Researcher: How does a nanobody grip a largely helical site where greasy side chains lie among histidines and charged groups? The target is a DUF2218 domain-containing protein from Actinomycetes.

Target sequence: MTVAERWTARAAVATSVGERYAKQLASHLGHKAEVREEAEGRRVVLGDGSCLLVPGGAGLELRAEASSPESLAGVQHVVGSHLERFGRRDALVVVWTGPDA

Starting nanobody: EVQLVESGGGLVQPGGSLRLSCAASRFPFYKYAMYWVRQAPGKGLEWVSEINGLYNYIKYPDSVKGRFTISRDNAKNTLYLQMNSLRPEDTAVYYCAAIDLANDDYGPDSIDYRGQGTLVTVSS

Modelled complex:
Amino acid sequence: MTVAERWTARAAVATSVGERYAKQLASHLGHKAEVREEAEGRRVVLGDGSCLLVPGGAGLELRAEASSPESLAGVQHVVGSHLERFGRRDALVVVWTGPDA
Amino acid sequence: EVQLVESGGGLVQPGGSLRLSCAASRFPFYKYAMYWVRQAPGKGLEWVSEINGLYNYIKYPDSVKGRFTISRDNAKNTLYLQMNSLRPEDTAVYYCAAIDLANDDYGPDSIDYRGQGTLVTVSS
Repeated sequence: MTVAERWTARAAVATSVGERYAKQLASHLGHKAEVREEAEGRRVVLGDGSCLLVPGGAGLELRAEASSPESLAGVQHVVGSHLERFGRRDALVVVWTGPDA
Repeated sequence: EVQLVESGGGLVQPGGSLRLSCAASRFPFYKYAMYWVRQAPGKGLEWVSEINGLYNYIKYPDSVKGRFTISRDNAKNTLYLQMNSLRPEDTAVYYCAAIDLANDDYGPDSIDYRGQGTLVTVSS
């Protein structure tokens, strides 16, 4: 079994209103993308990848995955850019760790 | 550097067919919605087709629906436009274009990249 077909990246965004941003992201992207409810949060399905939005006490964790580094970059771009736009007044910056194969 | 290069234009009789290609280099297709747009002489840009791989949809305006087909080959980093049943009013310079998927506005003013264009002339 190879792990080369599953590429991942994550970001931890510090905010006191992580659940609000997670709902806003899921609602906005959900106009065009499938959103699935999971135990830890909402997953936005984007092409051959997805991003799990995991709110917590210290903020919002983003867990992106895709079947290639190119697809992963697209997921990171769309989710990260929308979150930074929504959080402009909070000066949110999304910094990704990854990609990891 | 990102580049989009169109090819496949030419002179064709009404009712004929052409296939346009758009070769993309250093271009992560999943970051962008891809388009064909055209500009007839003395006219503004008109959207001809859209393919959006991240949100999985394809759209056409009524003027070309049923006659034009957009497609993409991710392995070759190439976008295509198959044009059938061509009419004189399809005469235009055709451009492939890309709009950042982070944009909420997908109009002609939002185009991030556009190629140099390829001329299609439909005439007897």

Modeller: All structures and shifts in binding here are computed, with no measurement to confirm them. Numbering runs sequentially along each chain, not by an antibody scheme.

Researcher: The starting nanobody has no reliable pose, so its contacts are unknown. Is p.Leu101Phe in CDR3 worth making?

Modeller: Probably not; binding is predicted to fall. The variant cannot be placed reliably either, so no contact explains it.

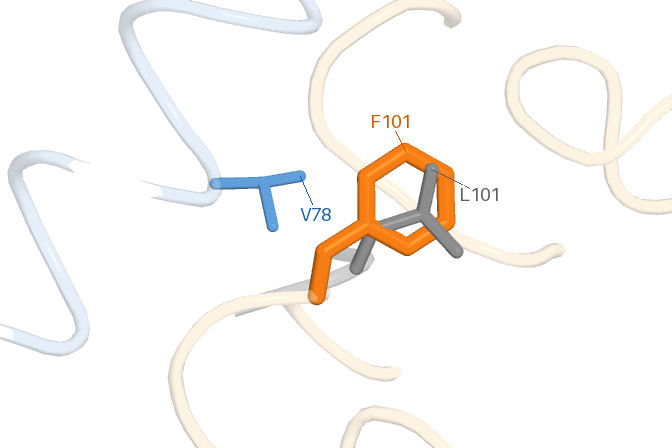
The p.Leu101Phe change near target Val78, with the old side chain gray, the new one orange and the target blue. In every panel, a dashed line is a polar contact in that particular model; the text goes by what most predictions agree on, which may be fewer bonds.

Researcher: Does p.Lys31Leu in CDR1, again with no known contacts, tighten or loosen the complex?

Modeller: It tightens the modelled complex and becomes the current lead. A credible pose appears, with Leu31 against target Ala73 and His77. That helical patch probably prefers a nonpolar side chain to a charged one.

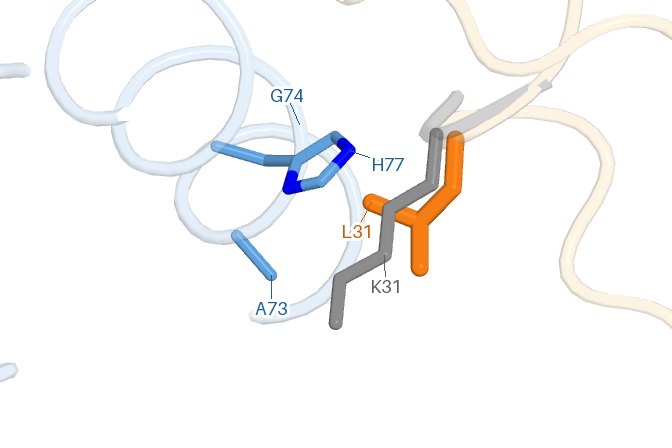
The p.Lys31Leu change with target Ala73, Gly74 and His77.

Researcher: In CDR2, Tyr55 rests on target Lys32 and Leu46. Is p.Tyr55Asn stronger or weaker than the current lead?

Modeller: Much weaker, by prediction, with no dependable pose. Asparagine is probably too short and polar to replace the ring's packing.

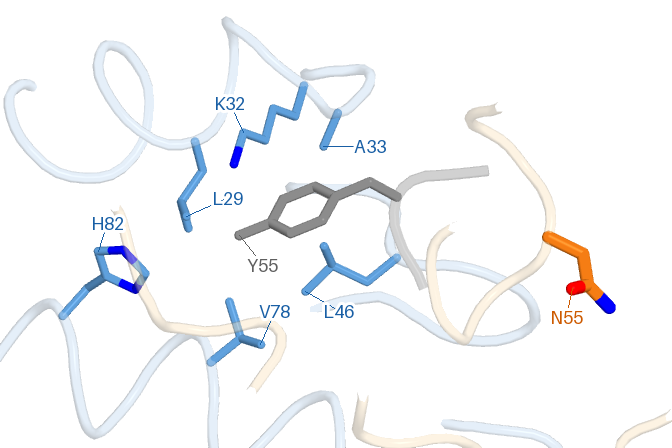
The p.Tyr55Asn variant overlaid on the earlier pose, near target Lys32, Ala33 and Leu46.

Researcher: Neighbouring Leu54 contacts target Leu46, Gly74 and Val78, and shares a backbone hydrogen bond with Gly47. Does p.Leu54Ser outperform the current lead?

Modeller: No, it is predicted to underperform, and its placement is uncertain. Small, polar serine likely leaves that greasy patch uncovered.

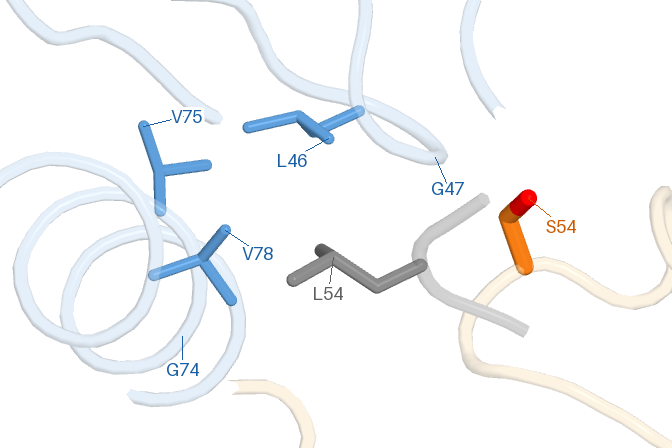
The p.Leu54Ser variant overlaid on the earlier pose, near target Leu46, Gly74 and Val78.

Researcher: Does replacing that same leucine through p.Leu54Val push affinity up or down?

Modeller: Down, in the prediction. Valine keeps the backbone bond and touches target Leu46 and Gly74, but misses Val78. Reach seems to matter alongside hydrophobicity.

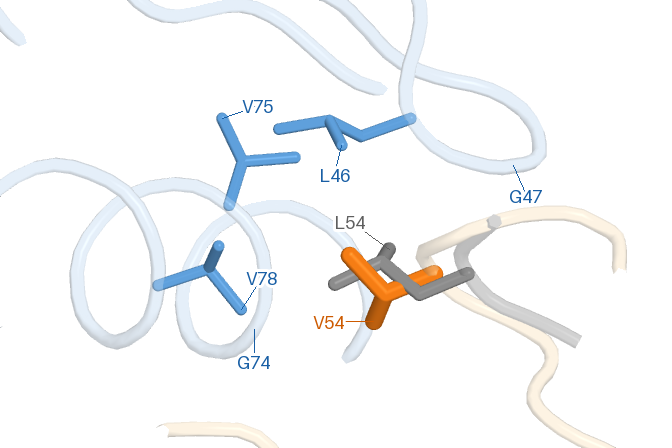
The p.Leu54Val change with target Leu46, Gly74 and Val78.

Researcher: In the current lead, Leu101 only grazes target Val78. Is p.Leu101Lys worthwhile?

Modeller: Probably not; weaker binding is expected, and the pose becomes unreliable. A charge beside nonpolar valine may be costly.

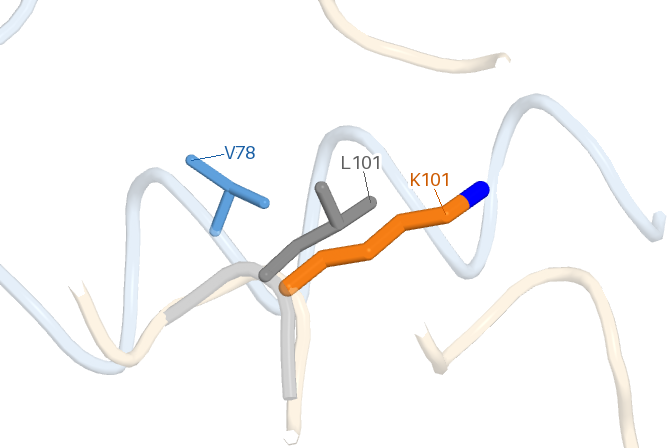
The p.Leu101Lys change with target Val78.

Researcher: Ala102 in CDR3 lies against target His77, and its backbone hydrogen-bonds to target Arg85. Does p.Ala102Gln tighten or loosen things?

Modeller: It greatly loosens the modelled complex, leaving no trustworthy pose. Glutamine may be too long to sit so near the helix.

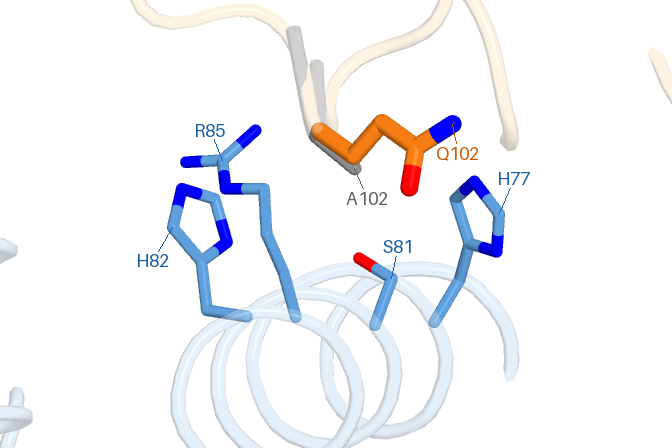
The p.Ala102Gln change with target His77, Ser81, His82 and Arg85.

Researcher: Does p.Ala102Tyr, at that same alanine, make a stronger or weaker binder?

Modeller: A weaker one is predicted. Without a clear pose, crowding by the ring is only a plausible guess.

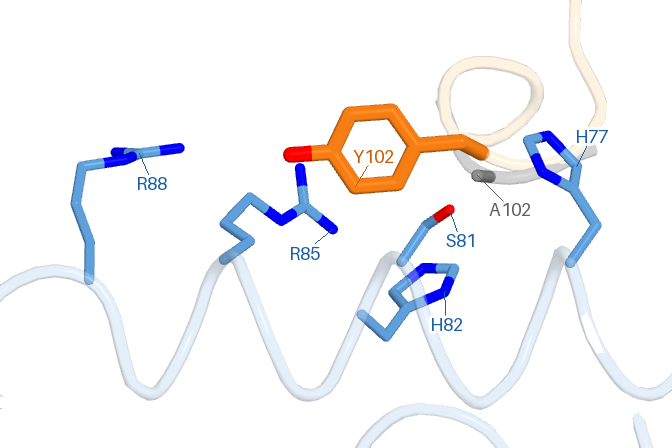
The p.Ala102Tyr change with target His77, Ser81, Arg85 and Arg88.

Researcher: Returning to the binder's ring on target Lys32 and Leu46, does p.Tyr55Lys beat the current lead?

Modeller: No, its computed binding is weaker and its pose unresolved. Lysine lacks the flat packing surface and may repel target Lys32.

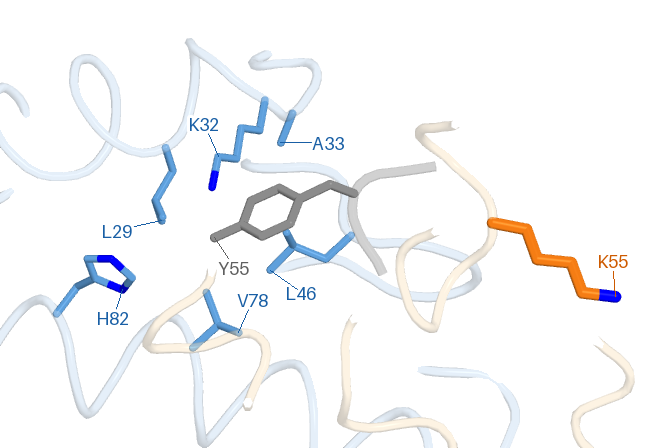
The p.Tyr55Lys variant overlaid on the earlier pose, near target Lys32, Ala33 and Leu46.

Researcher: The next step, p.Leu54Ile, reshapes the side chain touching target Leu46, Gly74 and Val78. Is affinity up or down?

Modeller: Sharply up, by prediction, so it joins Leu31 in the current lead. Ile54 keeps leucine's contacts and adds target Val75, while binder Asn56 now packs against target Gly47 and hydrogen-bonds to its backbone. Isoleucine branches near the backbone like valine but reaches farther, which seems to seat the loop better.

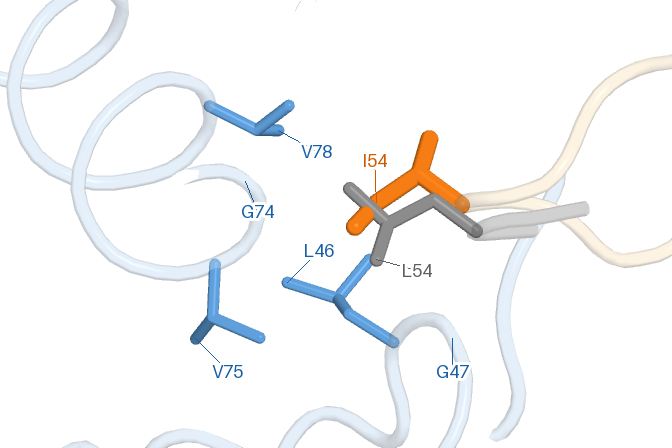
The p.Leu54Ile change with target Leu46, Gly47, Gly74, Val75 and Val78.

Researcher: Binder Tyr55 now meets target Lys32, Ala33 and Leu46. Is p.Tyr55Phe worth it?

Modeller: Probably not; a large loss is predicted. The ring keeps Lys32 and Leu46 but loses Ala33. Binder Ile54 also loses target Val78, and binder Asn56 lets go of target Gly47. The hydroxyl may help position the whole loop, though no hydrogen bond of its own is evident.

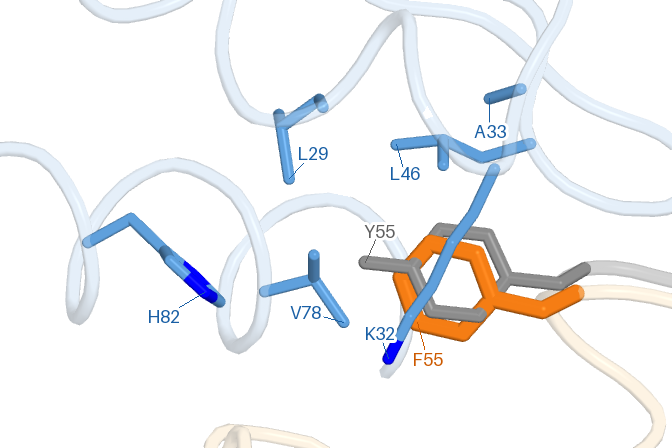
The p.Tyr55Phe change with target Lys32, Ala33, Leu46 and Val78.

Researcher: Does p.Leu101Trp, where leucine just brushes target Val78, tighten or loosen the complex?

Modeller: It loosens it severely in the model, and no firm pose remains. With phenylalanine and lysine also unfavourable, light contact apparently need not mean spare room.

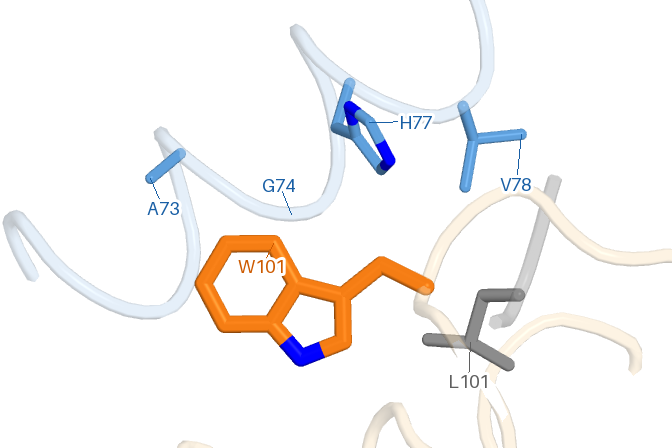
The p.Leu101Trp change with target Ala73, Gly74, His77 and Val78.

Researcher: Binder Leu31 covers target Ala73 and His77. Is p.Leu31Gln stronger or weaker?

Modeller: Far weaker, as computed. Gln31 retains only His77, and binder Ile54 loses target Val75, although binder Asp104 gains packing against target His28. Like lysine, glutamine probably brings too polar a tip to this patch.

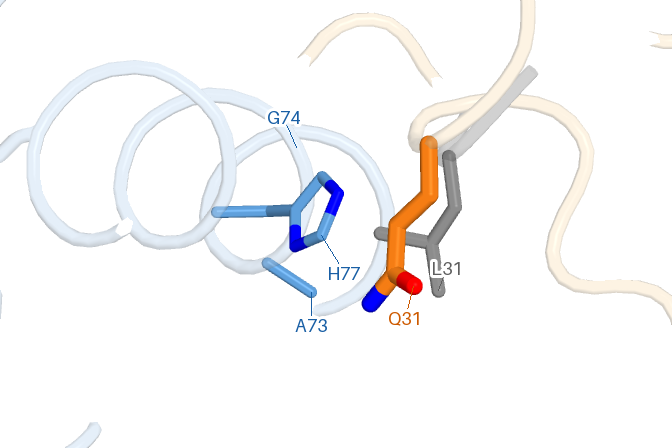
The p.Leu31Gln change with target Ala73, Gly74 and His77.

Researcher: Gly53 in CDR2 hardly reaches target Gly47. Does p.Gly53Thr outperform the current lead?

Modeller: Yes, it is predicted to, and the change is carried forward. Thr53 makes similarly faint contact, so contacts do not explain the gain. Replacing flexible glycine might steady the loop.

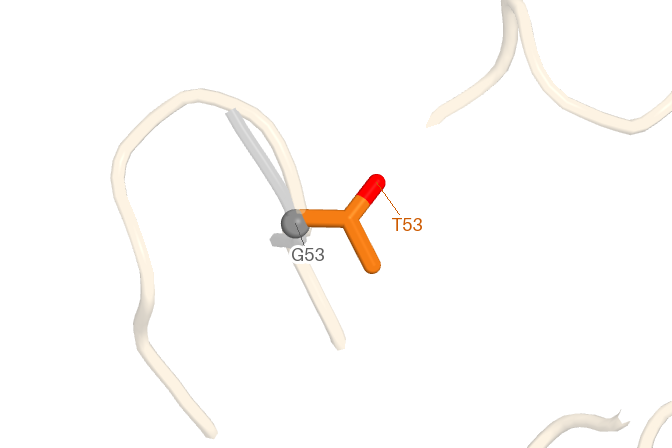
The p.Gly53Thr change, with no target residue near enough to draw.

Researcher: Binder Asn56 touches target Gly47 and hydrogen-bonds to its backbone. Which way does p.Asn56Tyr push affinity?

Modeller: Down, the model suggests. Tyrosine lies against target Gly47 and Asp48, and the hydrogen bond moves to the Asp48 backbone. Asparagine's shorter link to Gly47 seems more valuable than the extra packing.

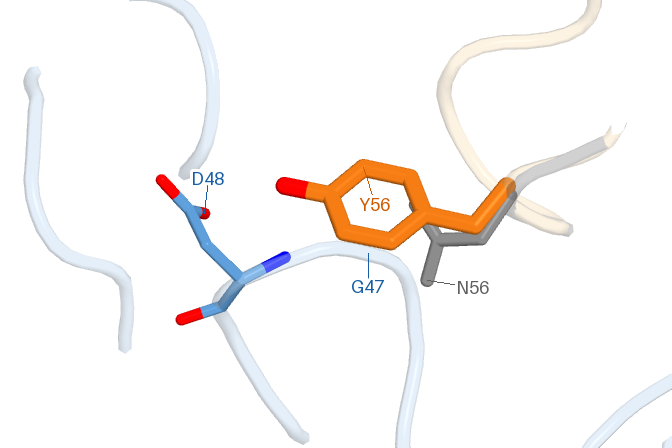
The p.Asn56Tyr change with target Gly47 and Asp48.

Researcher: Is p.Ala102His worthwhile, given alanine's contact with target His77 and backbone bond to Arg85?

Modeller: Probably not; predicted binding drops steeply. Histidine packs and hydrogen-bonds with target Ser81 and Arg85, and binder Leu101 settles onto target Val78, but alanine's His77 contact and backbone bond disappear. All three larger replacements may displace the loop.

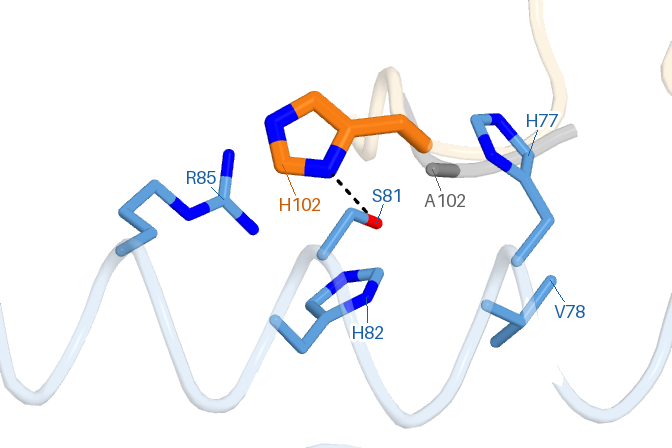
The p.Ala102His change with target His77, Val78, Ser81 and Arg85.

Researcher: Which design ranks highest overall?

Modeller: The one combining p.Lys31Leu, p.Gly53Thr and p.Leu54Ile. Its interface is confidently modelled, and its predicted binding is far better than the starting nanobody's.

Final sequence: EVQLVESGGGLVQPGGSLRLSCAASRFPFYLYAMYWVRQAPGKGLEWVSEINTIYNYIKYPDSVKGRFTISRDNAKNTLYLQMNSLRPEDTAVYYCAAIDLANDDYGPDSIDYRGQGTLVTVSS

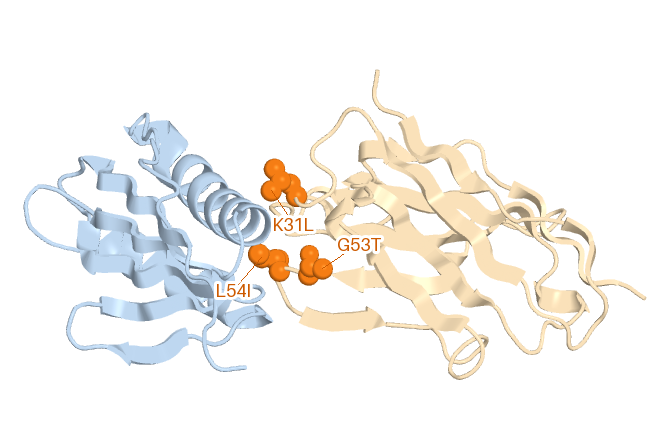
The whole final complex, target pale blue and binder pale orange, with side chains that differ from the start as orange spheres.

Researcher: What does this target want from a binder?

Modeller: The predictions favor closely fitted nonpolar side chains: leucine at binder position 31 against target Ala73 and His77, and isoleucine at 54 against target Leu46, Gly74, Val75 and Val78. Around that isoleucine, they prefer threonine over glycine at 53, tyrosine with its hydroxyl at 55, and asparagine at 56 to bond to the target backbone. In CDR3, they favor leucine at 101 and small alanine at 102.

Other binder contacts are untested by any step. Tyr30 rests on target Glu70 and Ala73, and Asp100 hydrogen-bonds to target His77. Asp104 hydrogen-bonds to target His28, His82 and, through its backbone, Lys32, and forms a salt bridge with target Arg85.

The predictions argue against polar side chains at binder positions 31 and 54, shortening 54, replacing Tyr55, and adding bulk at 56, 101 or 102, even when that bulk brings new contacts.